# Fitting a minibinder to a helical surface of MJ0691

The surface covered by this binder belongs to MJ0691, an archaeal DNA-binding protein. It is a long helical stretch rich in glutamine, glutamate and lysine, broken up by alanines and leucines, with a second helical segment alongside one end.

Target sequence: MDVEEIKRKKLLELQKKLAEQQQQEEALLEAEMQKRALLRKILTPEARERLERIRLARPEFAEAVEVQLIQLAQLGRLPIPLSDEDFKALLERISALTKRKREIKIVRK

Starting 72-residue binder: SEEELKETEAELKKAKATLKKIKKKIKAAEAAGDDSDDNEINILFLKYNYQLTKYKIAKLKFKRSQLKAALQ

This is the structural model for those sequences.
Amino acid sequence: MDVEEIKRKKLLELQKKLAEQQQQEEALLEAEMQKRALLRKILTPEARERLERIRLARPEFAEAVEVQLIQLAQLGRLPIPLSDEDFKALLERISALTKRKREIKIVRK
Amino acid sequence: SEEELKETEAELKKAKATLKKIKKKIKAAEAAGDDSDDNEINILFLKYNYQLTKYKIAKLKFKRSQLKAALQ
């Protein structure tokens, strides 16, 4: 295989890699759109505003909260729409579970 | 390793099957003609899970490409 053929093969692999990354980005964008629409149905305006404040301060925690909200709603375990009072109570429960998982991870190394 | 590639291929097959199942449920829910809030929310859940599964498939394809390149 000559130098020109090696260069061409590397270019094609790079193009494939970029296309695969673009597919990931597109799927995440579409998922975010659907998640946003779901949260508008699940949360009252006051609860949505609280979630936005959390997203600005602690984006990784906000993501975990959003996933939990959607899972609980899908199981029929939330009153829809979820009030800000009930949302605050849920945040405390999620925070407690996160602390428990962190403790287990530290022991396991 | 070849073991990691085999596992990735199995996960990819499973994720593609999940995607087909979700698409079928979306079509059925939309065809039912039910305009209720419950059905609207159900369709939103299915579409969300569909996109997450598409993301998982794209990630697995990228991982597969990396593993194949490493085995050459």

The binder lays its second helix along this surface, with E40 near target K41 at one end and S65 near target E20 at the other. All structures and effects on binding described here come from computation, not experiment. Each variant is built from, and compared with, the best design so far, called the incumbent.

## E40F, Y48G and K61W

Together, E40F, Y48G and K61W rank far worse than the start. The variant cannot be placed reliably on the target, so only the old contacts offer clues. Binder E40 forms a salt bridge with target K41, Y48 nestles among target A31, Q34, K35, L38 and I70, and K61 only grazes target E20. Glycine removes a central side chain and tends to weaken helices, making it a plausible but unproven cause.

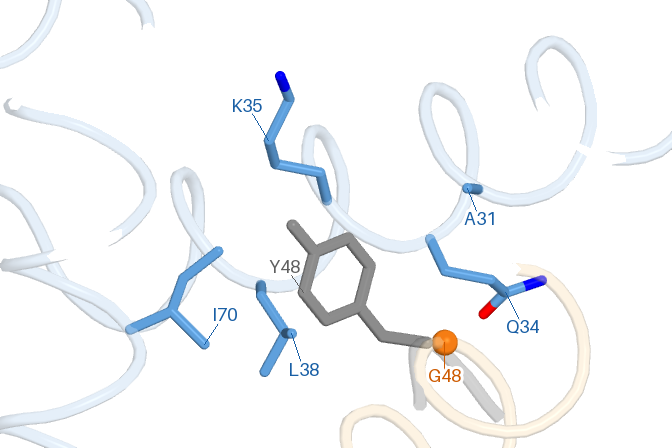
Y48G, laid onto the earlier pose near target A31, Q34, K35, L38 and I70, with the old side chain gray, the new orange and target residues blue. Throughout, dashed lines are the polar contacts of just the one model drawn; the text follows the consensus of the predictions, so the two can differ.

## Y48F, Y55F and Q72R

The variant carrying Y48F, Y55F and Q72R ranks worse. Both binder rings lose their hydroxyls but keep their neighbors, which for position 55 are target Q24 and L28. At the binder's tip, R72 gives up a faint contact with target K9. These small differences do not explain the decline.

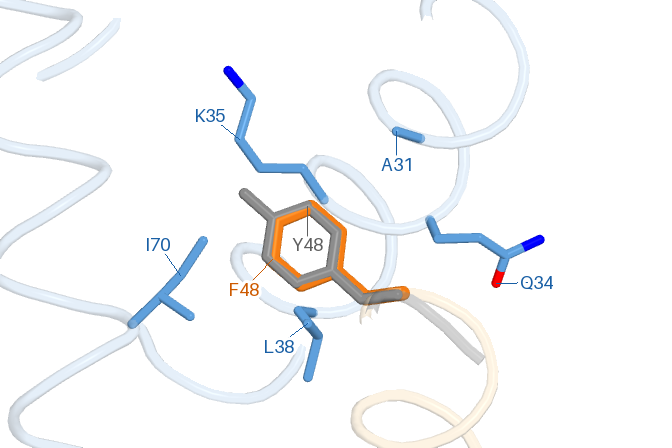
Y48F beside target A31, Q34, K35, L38 and I70.

## L44F, F45L and Y55D

Combining L44F, F45L and Y55D ranks far worse, and no dependable binding arrangement emerges. In the incumbent, L44 rests on target A37 and L38, while F45 reaches target L38, I70, A73 and Q74. Reshaping this largely hydrophobic cluster could be costly, as could placing a charge near target L28.

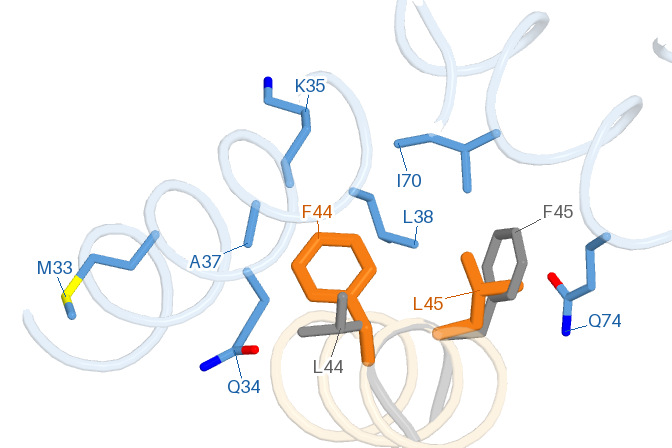
L44F and F45L, laid onto the earlier pose near target A37, L38, I70 and Q74.

## F62Y

F62Y leaves predicted affinity about the same. Either binder ring lies against target K17, E20 and Q21, polar surroundings that seem to accommodate a hydroxyl without rewarding it.

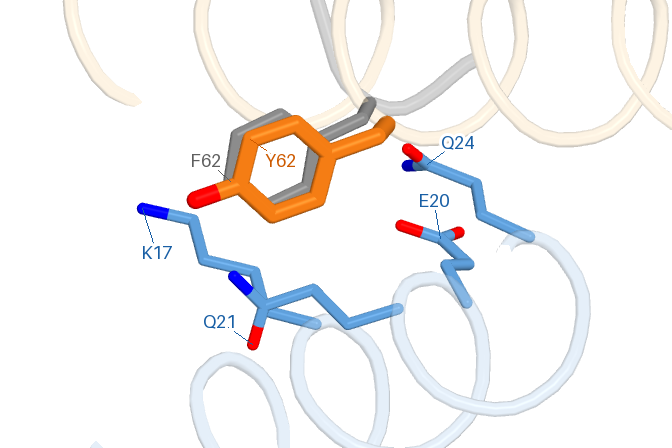
F62Y beside target K17, E20, Q21 and Q24.

## K47R

With K47R, the ranking is essentially unchanged. Arginine preserves lysine's positive charge and its contact with target Q34. Elsewhere, binder F62 slips away from target E20 at no evident cost.

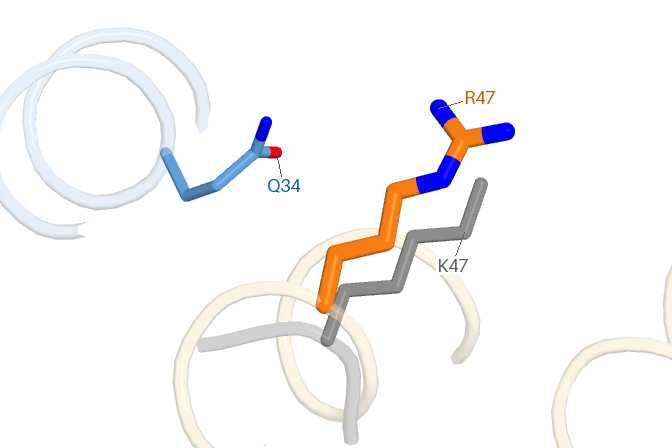
K47R beside target Q34.

## Y48I

Y48I is predicted to destabilize the complex greatly. Isoleucine still meets target Q34, K35 and L38 but no longer reaches A31 or I70, and new contacts from binder I41 to target L38 and I80 do not compensate. This single mutation suggests that hydrophobicity alone is insufficient: position 48 seems to need a ring's reach to span both target segments.

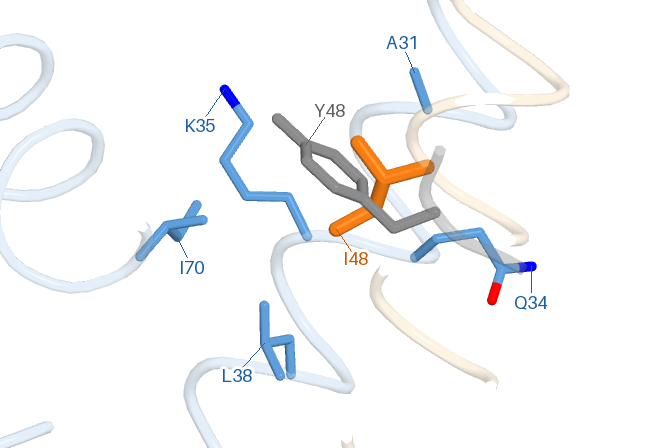
Y48I among target A31, Q34, K35, L38 and I70.

## F45I, K47Q and K59V

The combination of F45I, K47Q and K59V ranks level with the incumbent. Binder I45 retains target L38, A73 and Q74 but loses I70, Q47 only brushes target Q34, and V59 keeps the contact with target Q24. Neighboring contacts also shuffle, so gains and losses may cancel, but these positions appear more forgiving than 48.

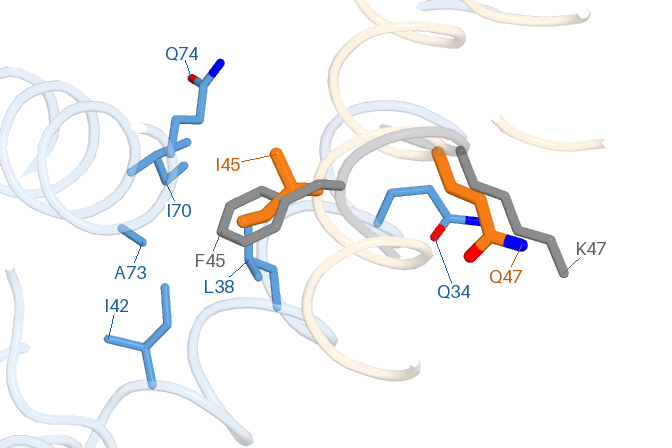
F45I and K47Q near target Q34, L38, I70, A73 and Q74.

## L44M

L44M makes no appreciable difference to predicted affinity. The flexible methionine keeps target A37 and L38 and extends to K41. Binder F45 and Y55 pick up contacts while I41 and K47 shed some, which looks like an even trade.

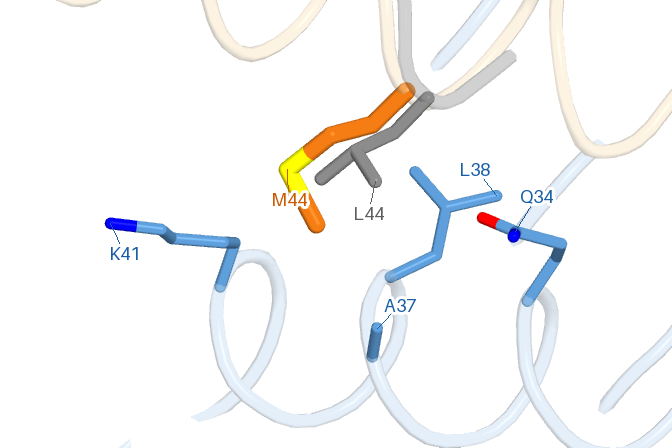
L44M beside target Q34, A37, L38 and K41.

## Y55A

Y55A ranks better and becomes the incumbent. Alanine stays against target L28 but gives up Q24, and binder K59 and F62 lose their contacts with target Q24 and E20, respectively. Lost contacts cannot themselves explain a gain. Perhaps the tyrosine is an awkward fit, and a small, helix-favoring residue lets the chains settle together.

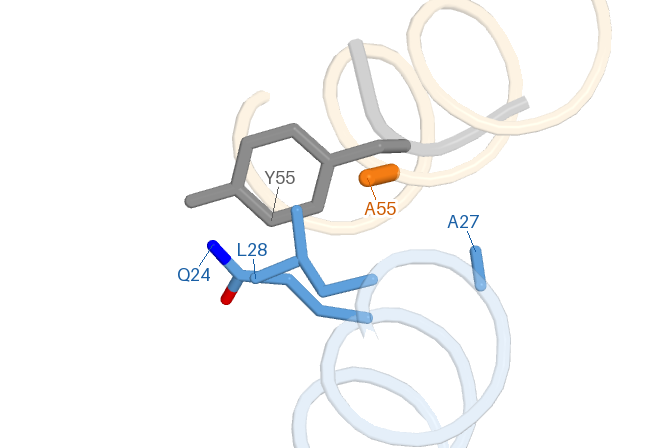
Y55A beside target Q24, A27 and L28.

## E3R

Adding E3R leaves the ranking about where it is. The position lies on the binder's first helix, and neither residue makes a lasting contact with the target, which probably explains why reversing the charge matters so little.

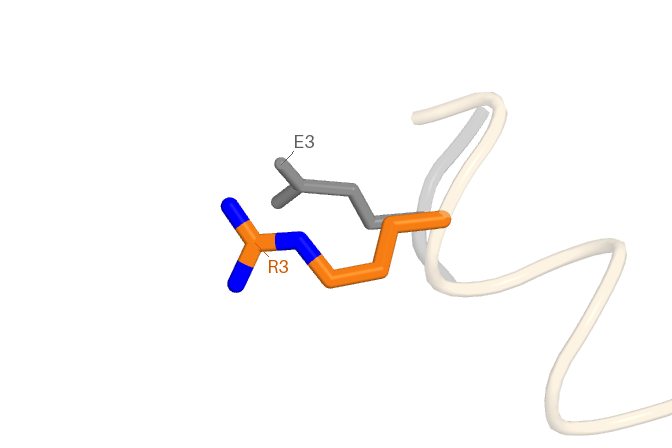
E3R, with no target residue close enough to be drawn.

## I41F, F45Y and Q51Y

Predicted affinity is higher with I41F, F45Y and Q51Y, which join Y55A in the new incumbent. Where binder I41 meets only target K41, F41 also covers L38, I42 and A73. Binder Y45 keeps target I70 and Q74 while releasing L38 and A73. Binder Y51 retains target E30 and A31 and adds Q34, which Y48 relinquishes. The rings seem to share out the surface more effectively, although no one mutation can be credited.

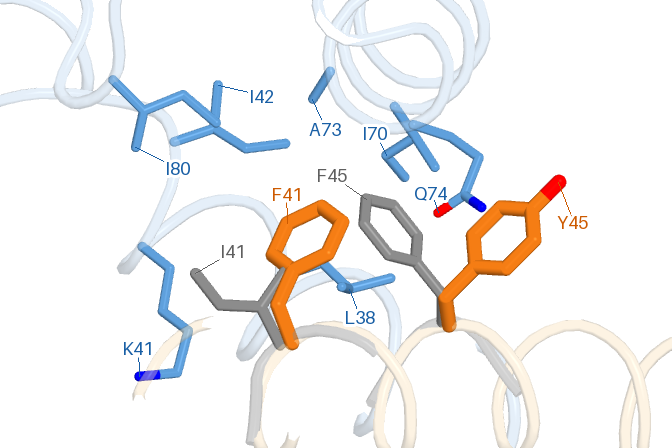
F45Y and I41F near target L38, K41, I42, I70, A73 and Q74.

## E40L, L44E and F62H

The set E40L, L44E and F62H is predicted to destabilize the complex. The salt bridge to target K41 moves from binder position 40 to 44, and L40 hardly reaches that lysine. Binder E44 loses target A37 and puts a charge beside hydrophobic L38, a possible penalty. Binder H62 keeps the phenylalanine's partners, target K17 and Q21.

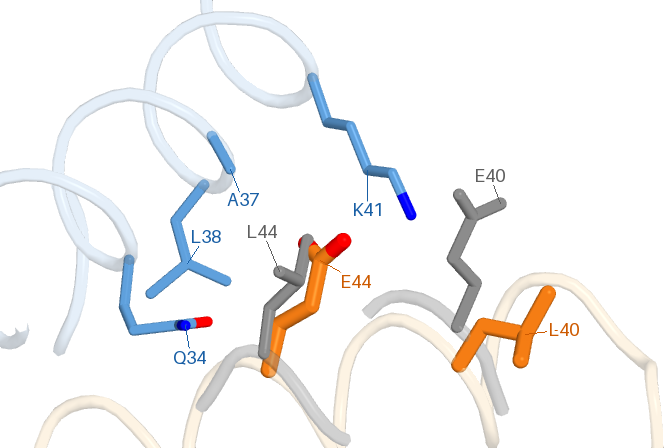
L44E and E40L near target Q34, A37, L38 and K41.

## Q72K

Q72K ranks much like the incumbent. The binder's last residue trades a glancing contact with target E13 for a position near target K9, which shares its positive charge. An exposed chain end can probably tolerate such mild repulsion.

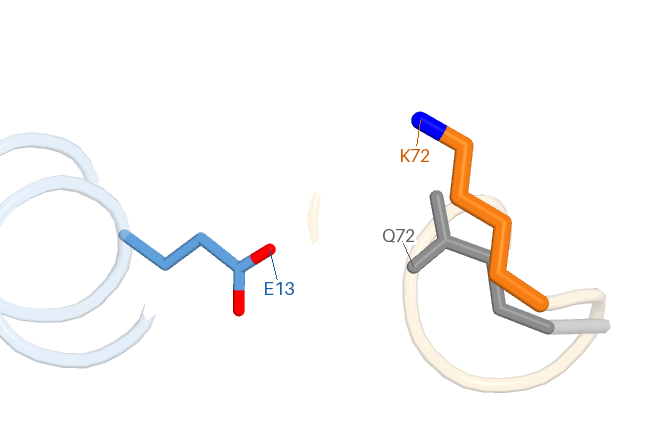
Q72K near target E13.

## K47R, Y48V and Y51E

With K47R, Y48V and Y51E, the design ranks far worse and its placement becomes uncertain. K47R alone is neutral in the earlier background, so suspicion falls on the other mutations. Valine at binder position 48 is shorter even than isoleucine, and glutamate at 51 replaces a ring with a negative charge where it could repel target E30.

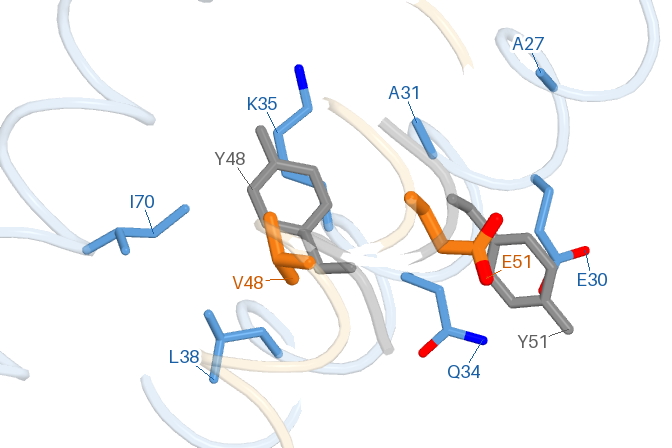
Y48V and Y51E near target E30, A31, Q34, K35, L38 and I70.

## E40W, F41V and Y45Q

E40W, F41V and Y45Q together give much lower predicted affinity. Binder W40 leans on target K41 but cannot form a salt bridge, a role that binder D37 takes over. V41 only skims target L38 and K41, losing I42 and A73, while Q45 exchanges target I70 for L38. Binder Y48 also loses target L38. Thinner coverage of this hydrophobic patch is a likely explanation.

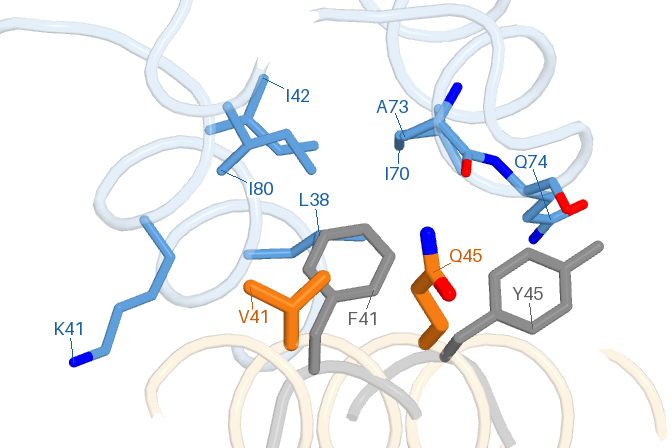
F41V and Y45Q near target L38, K41, I42, I70, A73 and Q74.

## Y51A, A55L and F62W

Introducing Y51A, A55L and F62W yields a variant that ranks worse. Binder A51 loses target Q34, L55 spreads from target L28 onto Q24 and A27, and W62 loses target K17. A new salt bridge from binder K54 to target E30 does not offset the decline. The result fits a preference for a small residue at 55 without isolating it.

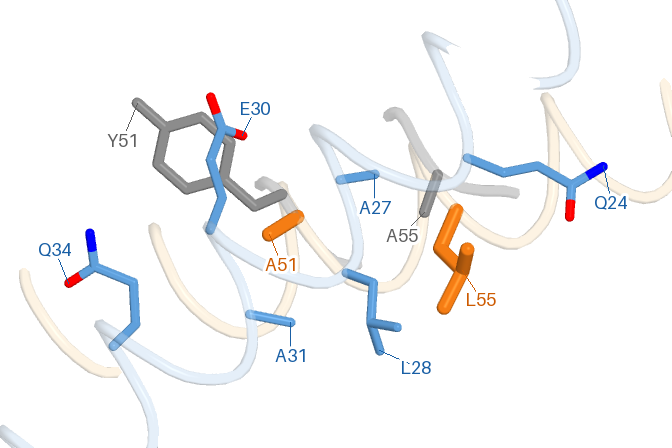
Y51A and A55L near target Q24, A27, L28, E30, A31 and Q34.

## Y45Q, Y48Q and A69S

Y45Q, Y48Q and A69S are predicted to destabilize the complex severely. Binder Q45 forms a hydrogen bond with target Q74, and S69 forms one with target K17. However, both glutamines lose target I70, and Q48 retains only target K35. Exposed hydrogen bonds compete with water and probably cannot repay the lost ring contacts.

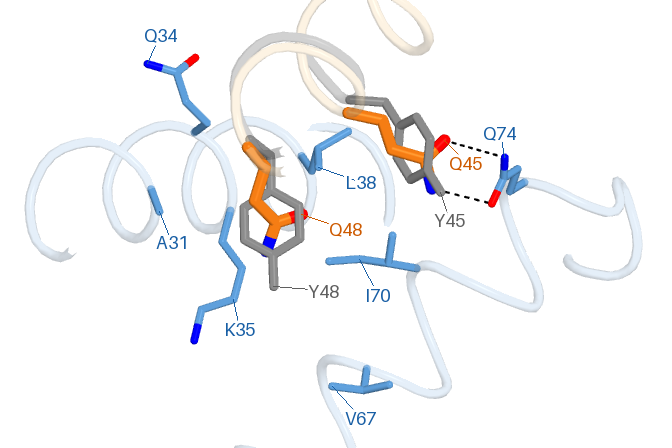
Y48Q and Y45Q near target A31, K35, L38, I70 and Q74.

## What this target wants from a binder

The best design carries I41F, F45Y, Q51Y and Y55A. It ranks far better than the start, and its interface is predicted with confidence.

Final binder sequence: SEEELKETEAELKKAKATLKKIKKKIKAAEAAGDDSDDNEFNILYLKYNYYLTKAKIAKLKFKRSQLKAALQ

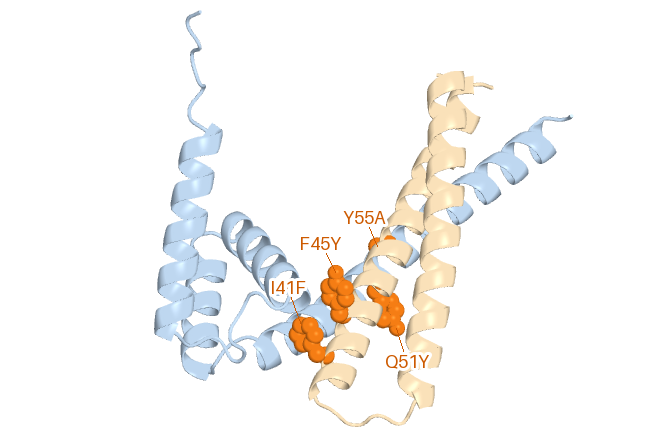
The final complex, with the target pale blue, the binder pale orange and side chains that differ from the start as orange spheres.

The predictions favor a helix that covers the patch around target L38, I42, I70 and A73 with aromatic side chains. The clearest preference is for tyrosine at binder position 48, bridging target A31 and L38 to I70. Phenylalanine at 41 and tyrosines at 45 and 51 are favored as a group, with Y51 lying over target E30, A31 and Q34. Opposite target L28, position 55 does better with alanine than with tyrosine.

Around this core, leucine or methionine suits binder position 44, and the glutamate at 40 pairs with target K41, though its contribution is never tested alone. Position 47 accepts lysine or arginine, 62 accepts phenylalanine or tyrosine, and the substitutions tried singly near the chain ends matter little.

The predictions argue most strongly against giving up the ring at 48. With less certainty, they also disfavor shrinking 41 and 51, putting glutamine at 45, and placing acidic residues at 44, 51 or 55.